# Substitutions in a minibinder against a Photobacterium DUF2750 protein

The site on this DUF2750 domain-containing protein from Photobacterium is crowded with glutamates and aspartates, interspersed with aromatic and aliphatic side chains. The chemical problem is to cover the nonpolar surface without stripping water from carboxylates that then have no partner.

Target sequence: MTKLTADIQANKDLFVTDTQETRIVWGLCNEEGDWLSVESSEFEESEVMPFWSTEADAKVQCEEEWAEFTPTEVPLDVFLEDWMITLSEDEVLVGLNWNSSLEGTETEATNVAKLYL

Starting binder, 75 residues: SRREVRFRDGVLIIEDLDPSRETLRLLVEDEEGEEWAIARVLAVEGRTMTIEFEANGRRRTFRLSLIETRRLRPR

Computed backbone of the complex, before any changes:
């Protein structure tokens, strides 16, 4: 069961609330150490790496064409202080709590830490 | 547009992925072989499409992403 809905702003807010409590962010990683990303619908040649605030919501995505991926934790401080810098340098956007229909926030990595202020 | 989708037991090759259509033509390659099939579009929700088809003796319902998957290794 997923907590995520069609209300994209609510899902974004939940990302911050959940991770402030647990200090954990969840991405999707396969056995080869590659992390799932997708092509941005707004900008060709741009990629988006999605993350979820709970293991269960990330696990929803790990079926069929994404079955090779497993929810994989990243400590929140590492996510904000290391990953956001790295993804920004690689011009990779960040997805936050996309629902089961893959709708959700796409934002520049440099803007993610601001959500925690 | 033509789309190739990997899944656990095989590959789907979709000749013209168009979420506005009621059916799609696809080639299913799996353990049993290759077979062309006509898939019914059951739903389009957000950036996903659910299709149903029968090929190689199996009826499948498959949810696929309308956006292309990539694989990245962050530094």
């Amino acid at each position: 069961m997923t907590k995520l809905t069609a209300d994209i702003q609510a899902n974004k807010d939940l990302f911050v609330t959940d991770t402030q409590e647990t200090r954990i962010v969840w991405g999707l990683c396969n056995e080869e150490g590659d992390w799932l990303s997708v092509e941005s619908s707004e900008f060709e040649e741009s990629e988006v790496m999605p993350f979820w605030s709970t293991e269960a919501d990330a696990k929803v995505q790990c079926e069929e064409e994404w079955a090779e991926f497993t929810p994989t934790e990243v400590p929140l401080d590492v996510f904000l202080e290391d990953w956001m810098i790295t993804l920004s340098e690689d011009e990779v956007l960040v997805g936050l709590n996309w629902n089961s229909s893959l709708e959700g926030t796409e934002t520049e990595a440099t803007n993610v830490a601001k959500l925690y202020l | 547009s033509r789309r190739e989708v990997r899944f656990r037991d095989g590959v789907l090759i979709i000749e013209d992925l168009d979420p506005s259509r009621e059916t799609l033509r696809l080639l299913v390659e799996d353990e049993e072989g290759e077979e062309w099939a006509i898939a019914r579009v059951l739903a389009v929700e957000g950036r996903t499409m659910t299709i149903e088809f029968e090929a190689n003796g199996r009826r499948r319902t498959f949810r696929l992403s309308l956006i292309e998957t990539r694989r990245l290794r962050p530094r």

All structures and outcomes here are computed, and none has been checked by experiment. In the starting model, the binder's last strand pairs with the backbone of target W35 and S37, while other strands and a loop meet the target loops around E65 and L102. Each variant is made from, and compared with, the parent sequence, meaning the best design up to that point.

1. P74G leaves computed binding about the same. The binder's loop proline rests against target W35 and W83, whereas glycine only grazes target G33. Binder R75 takes up contact with W83, which may offset the loss. The parent sequence keeps proline.

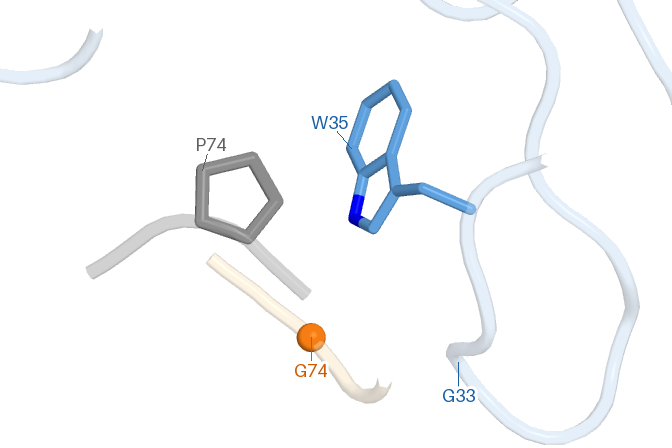
P74G near target G33 and W35, with the old binder laid onto the new pose; close-ups show old side chains in gray, new ones in orange and target residues in blue. Dashes in these pictures mark polar contacts in a single prediction; the text goes by what most predictions agree on, which may be fewer bonds.

2. T48D+R70W scores far below the parent sequence and is dropped. In the parent, binder T48 lies against target S101 and L102, and binder R70 forms salt bridges with target E39 and E47. The variant cannot be placed reliably, so its contacts are unknown. An added acid and a lost cation both plausibly clash with an acidic site, but their effects cannot be separated.

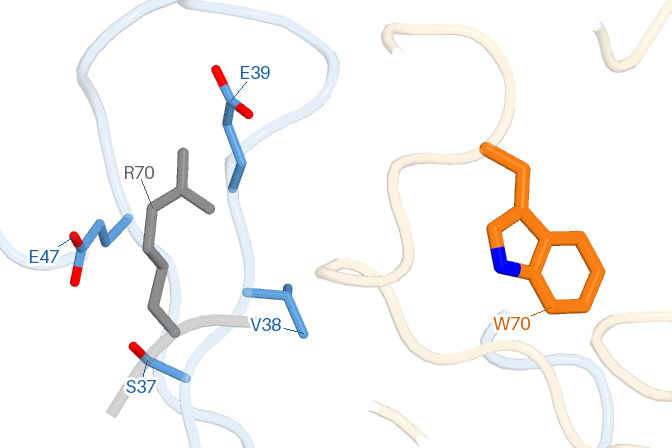
R70W, with the variant laid onto the earlier design's pose, beside target S37, V38, E39 and E47.

3. R8K+L72I comes out level in the prediction and is not kept. Binder loop position 8 stays positive and only skims the target. On the binder's last strand, isoleucine reproduces leucine's backbone hydrogen bond to target W35 and its contacts with S37, E47, M49 and V92.

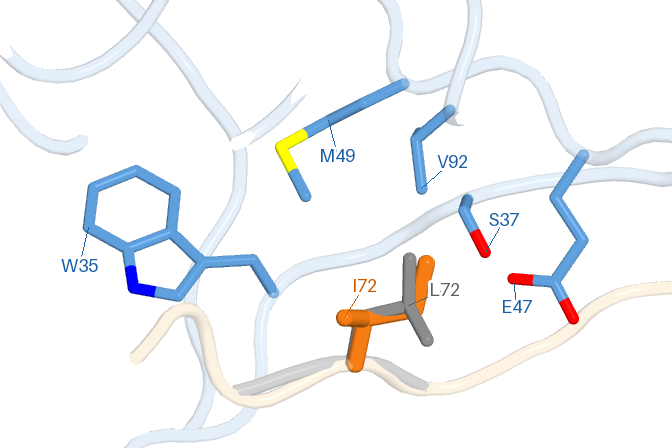
L72I among target W35, S37, E47, M49 and V92.

4. L72Y is predicted to stabilize the complex. Tyrosine gives up target S37 and E47, keeps M49 and V92, and reaches L87 and D90, hydrogen bonding to the latter. A ring tipped with a hydroxyl appears to suit a nonpolar pocket with an acid at its rim. Y72 enters the parent sequence.

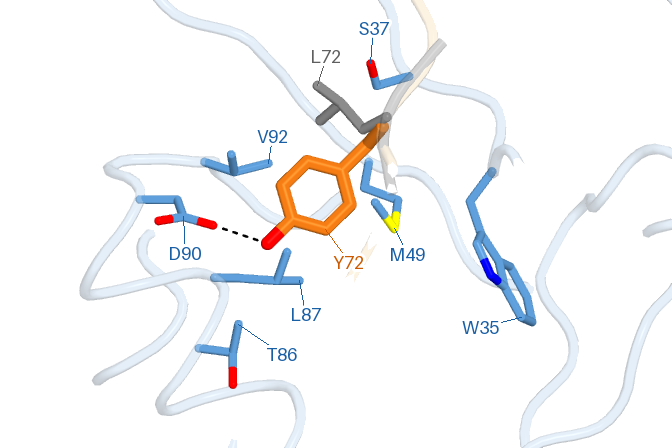
L72Y with target W35, M49, L87, D90 and V92.

5. With R8P, computed binding goes up. Arginine in this binder loop hardly reaches target A67, while proline sits against both E64 and A67. The closer fit, and perhaps a stiffer loop, seem worth more than a charge without a partner. P8 is carried forward.

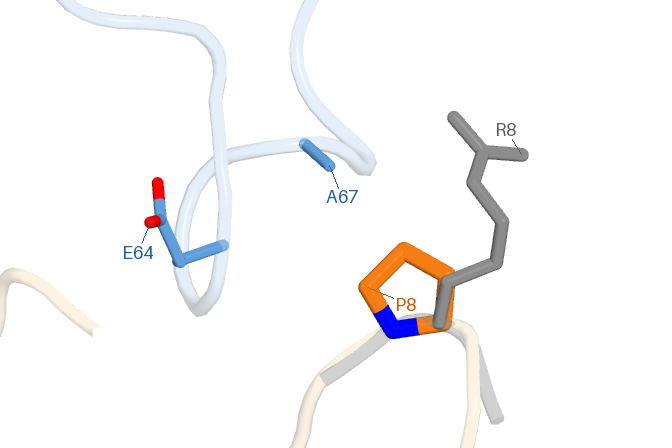
R8P beside target E64 and A67.

6. R70M+Y72V comes out far behind in the prediction and is discarded. Both binder positions keep their backbone pairing, but methionine cannot form arginine's salt bridges to target E39 and E47. Valine retains target M49 while losing L87, D90 and V92. Either loss could contribute.

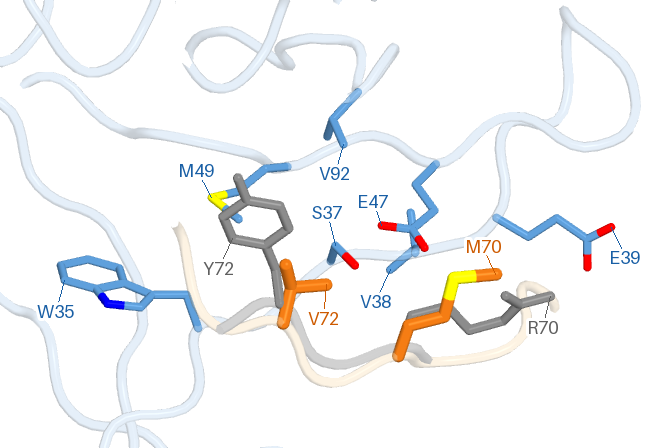
R70M+Y72V with target W35, S37, E39, E47, M49 and V92.

7. T48V scores above the parent sequence and is adopted. This binder strand position touches target S101 and L102 both before and after, so the contacts alone do not explain the gain. Exchanging a hydroxyl for a methyl group preserves the shape and may better match the target leucine.

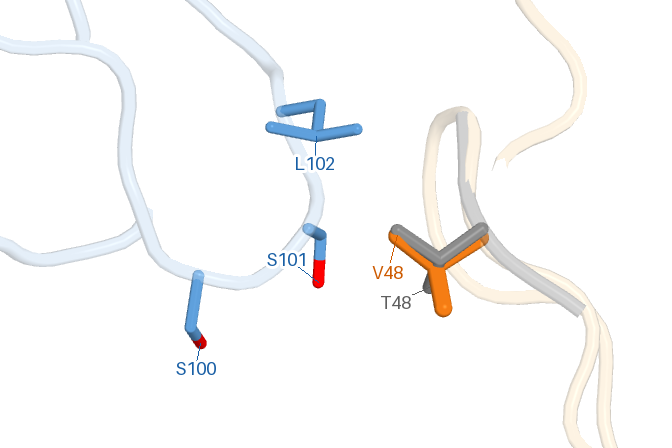
T48V next to target S100, S101 and L102.

8. R6G is predicted to destabilize the complex, so arginine stays. Both residues make only glancing contact with target E64 and E65, which leaves the result unexplained at the interface. Glycine is a poor strand former and may loosen the binder's first strand.

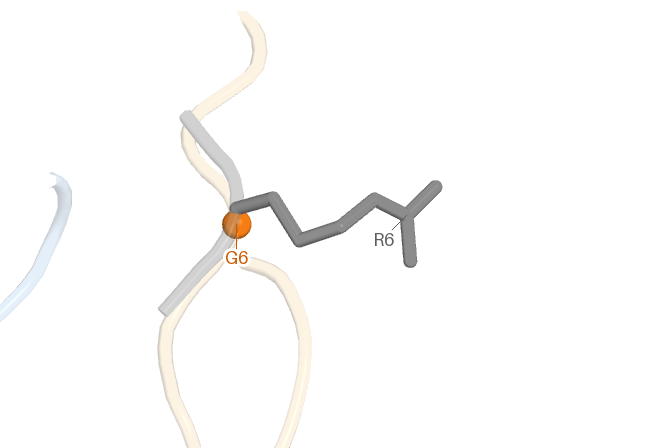
R6G, with no target residue close enough to be drawn.

9. For E45N+Y72V, computed binding goes down sharply, and neither substitution is kept. Binder strand position 45 remains at the fringe, near target S101, while V72 again loses target L87, D90 and V92. An underfilled pocket is the likelier cause, as variant 6 shares it, although Y72V is not isolated in either.

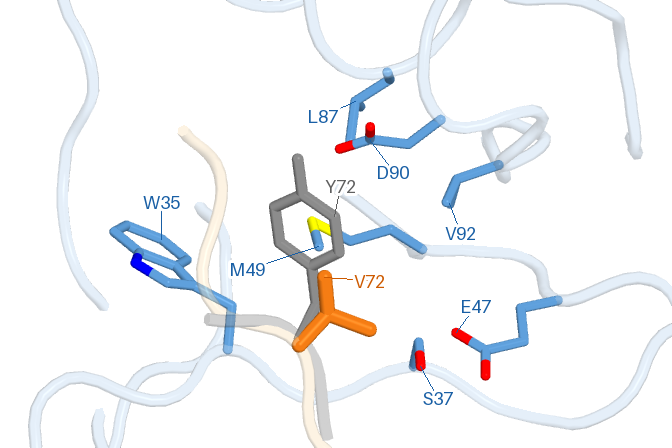
Y72V with target W35, M49, L87, D90 and V92.

10. F62D is far inferior by the score. Phenylalanine on the binder's sixth strand lies against target E64, and aspartate replaces that contact with a negative charge beside the glutamate. Repulsion and lost packing probably both matter. The parent sequence retains F62.

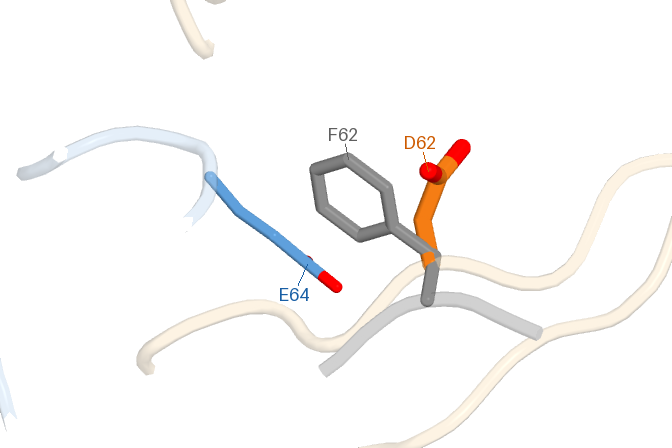
F62D beside target E64.

11. R73F makes no clear difference to computed binding and is not adopted. Arginine in the binder's tail forms a salt bridge with target D34 and a hydrogen bond to the backbone of E32, whereas phenylalanine merely brushes D34. Those polar bonds may be worth little where water competes for them.

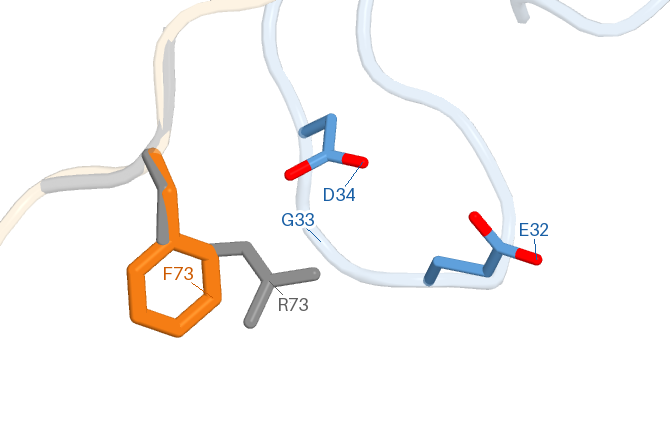
R73F near target E32, G33 and D34.

12. R3M is predicted to destabilize the complex strongly. Arginine on the binder's first strand pairs with target E65, while methionine finds no lasting contact. The result suggests that positive charge is valuable near this acidic loop, and R3 stays.

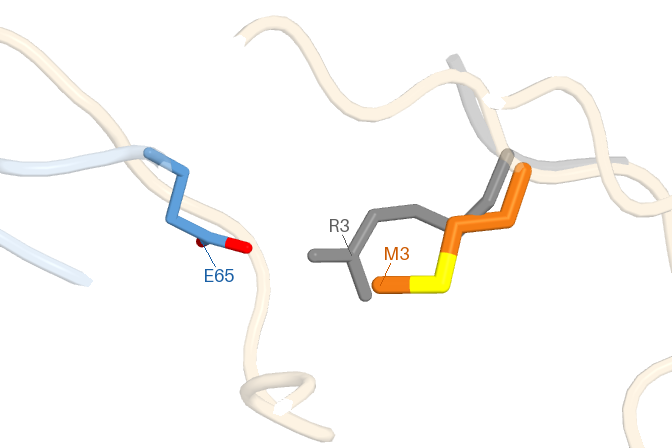
R3M with target E65.

13. R70F scores below the parent sequence and is set aside. The ring lies against target V38, E39 and E47, and the backbone bond to S37 survives, but the salt bridge to E39 disappears. Nonpolar contact seems an incomplete replacement for a cation between these glutamates.

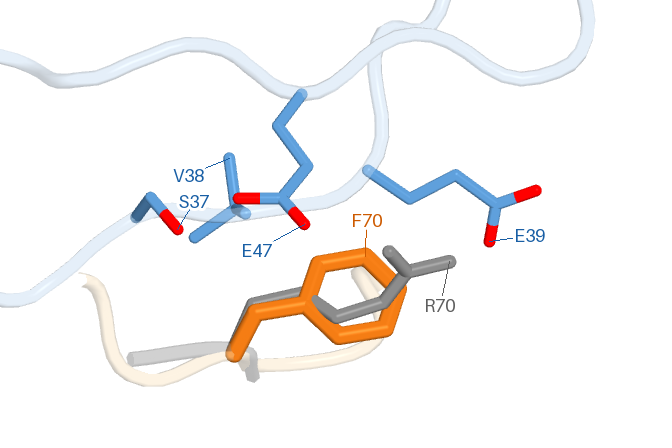
R70F among target S37, V38, E39 and E47.

14. F7H+I67Q comes out ahead in the prediction, and both substitutions join the parent sequence. On the binder's first strand, histidine largely gives up phenylalanine's contact with target E64. At binder loop position 67, glutamine keeps target V38, trades L102 for S41, and hydrogen bonds to E106 and the backbone of E39. These bonds are a plausible source of the gain, but neither substitution is tested alone. Salt bridges also shift: binder R6 gains one with target E68, while binder R3 and R47 lose theirs with target E65 and E106, respectively. The value of R3 may therefore lie in more than that particular bridge.

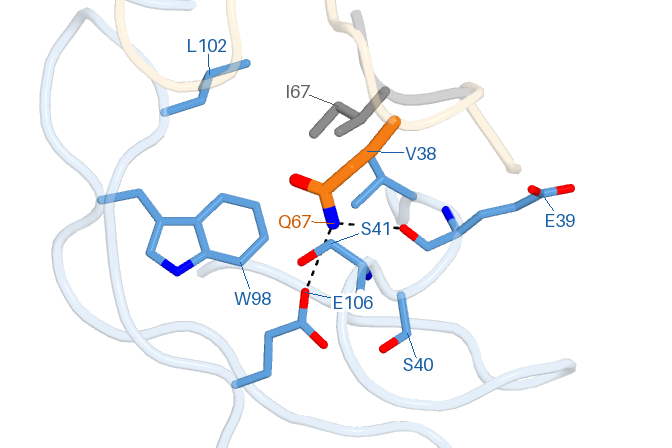
I67Q with target V38, E39, S41, L102 and E106.

15. R71W ties approximately with the parent sequence by the score, and arginine remains. On the binder's last strand, both side chains lie against target D34 and F69. Tryptophan replaces the salt bridge to target E68 with a hydrogen bond, apparently doing much the same job.

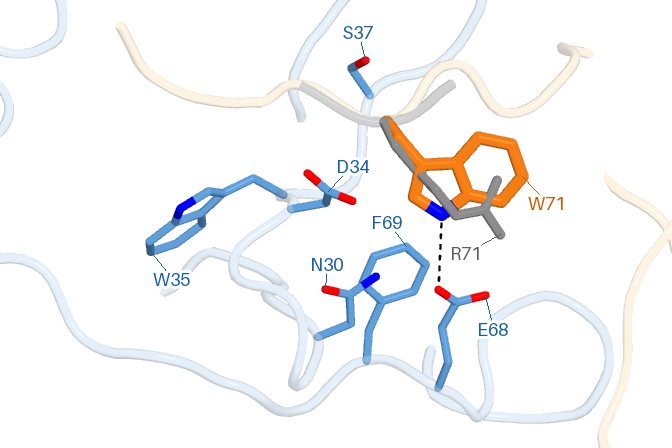
R71W beside target D34, E68 and F69.

16. R47Y lowers computed binding and is not kept. Tyrosine in this binder loop preserves the bonds to target S41 and S101, but loses arginine's hydrogen bonds to the backbone of L102 and G104. Binder Q67 also loses its hydrogen bonds. Arginine's multiple donors may hold together a network that added contact with target E103 cannot replace.

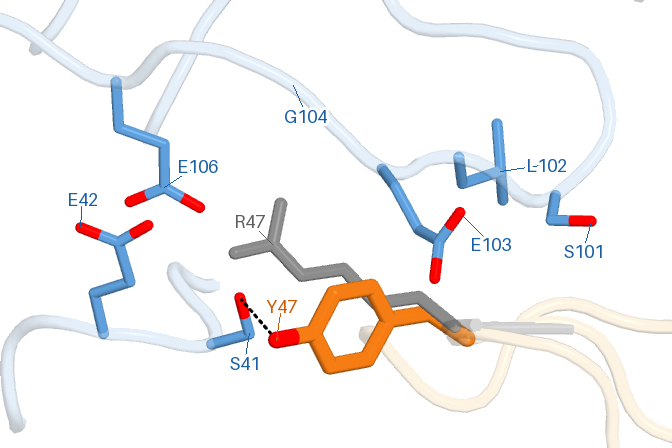
R47Y with target S41, S101, L102, E103, G104 and E106.

17. Y72L scores about even with the parent sequence, which keeps tyrosine. Leucine loses target L87 and D90 but recovers S37 and E47, and binder P74 regains target W83. These contacts may compensate, and the advantage of tyrosine in variant 4 seems to depend on the surrounding sequence.

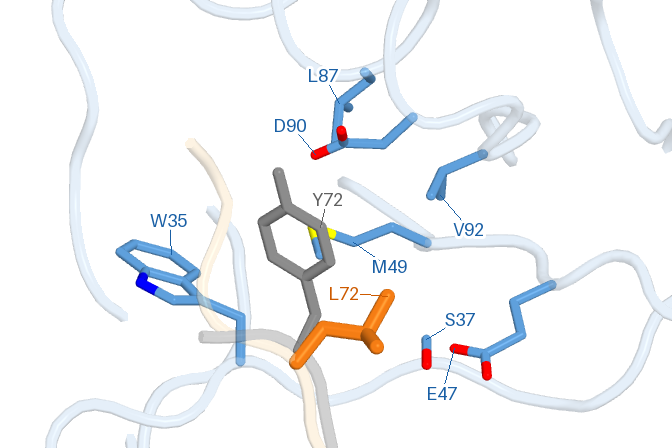
Y72L among target S37, E47, M49, L87, D90 and V92.

The best design overall is variant 14, which carries F7H+R8P+T48V+I67Q+L72Y relative to the start. It scores far above the starting binder, and its interface is predicted with confidence.

Final sequence: SRREVRHPDGVLIIEDLDPSRETLRLLVEDEEGEEWAIARVLAVEGRVMTIEFEANGRRRTFRLSLQETRRYRPR

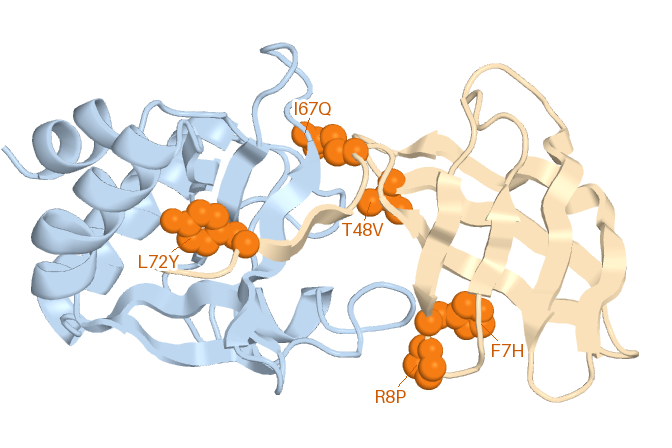
The whole final complex, with the target in pale blue, the binder in pale orange and the side chains that differ from the start as orange spheres.

The predictions favor a binder that pairs its backbone with target W35, S37 and E39 and supports that pairing with well-matched side chains. Binder position 72 does best with tyrosine or leucine reaching target M49 and V92, with isoleucine apparently tolerated. Arginine is preferred at binder positions 70, 47 and 3, near target E39, the L102 loop and the E65 loop, respectively. Nonpolar contact is favored from binder F62 and P8 against target E64, and from binder V48 against target L102. Binder Q67 supplies hydrogen bonds, although its benefit is seen only together with H7. Binder positions 71, 73 and 74 tolerate the replacements tried.

The predictions disfavor an acid at binder position 62, glycine at 6, and the uncharged replacements tried at 3, 47 and 70. A short side chain at 72 and an acid at 48 also look unfavorable, though that evidence comes only from paired substitutions. Even on so acidic a target, positive charge appears to help only at particular positions.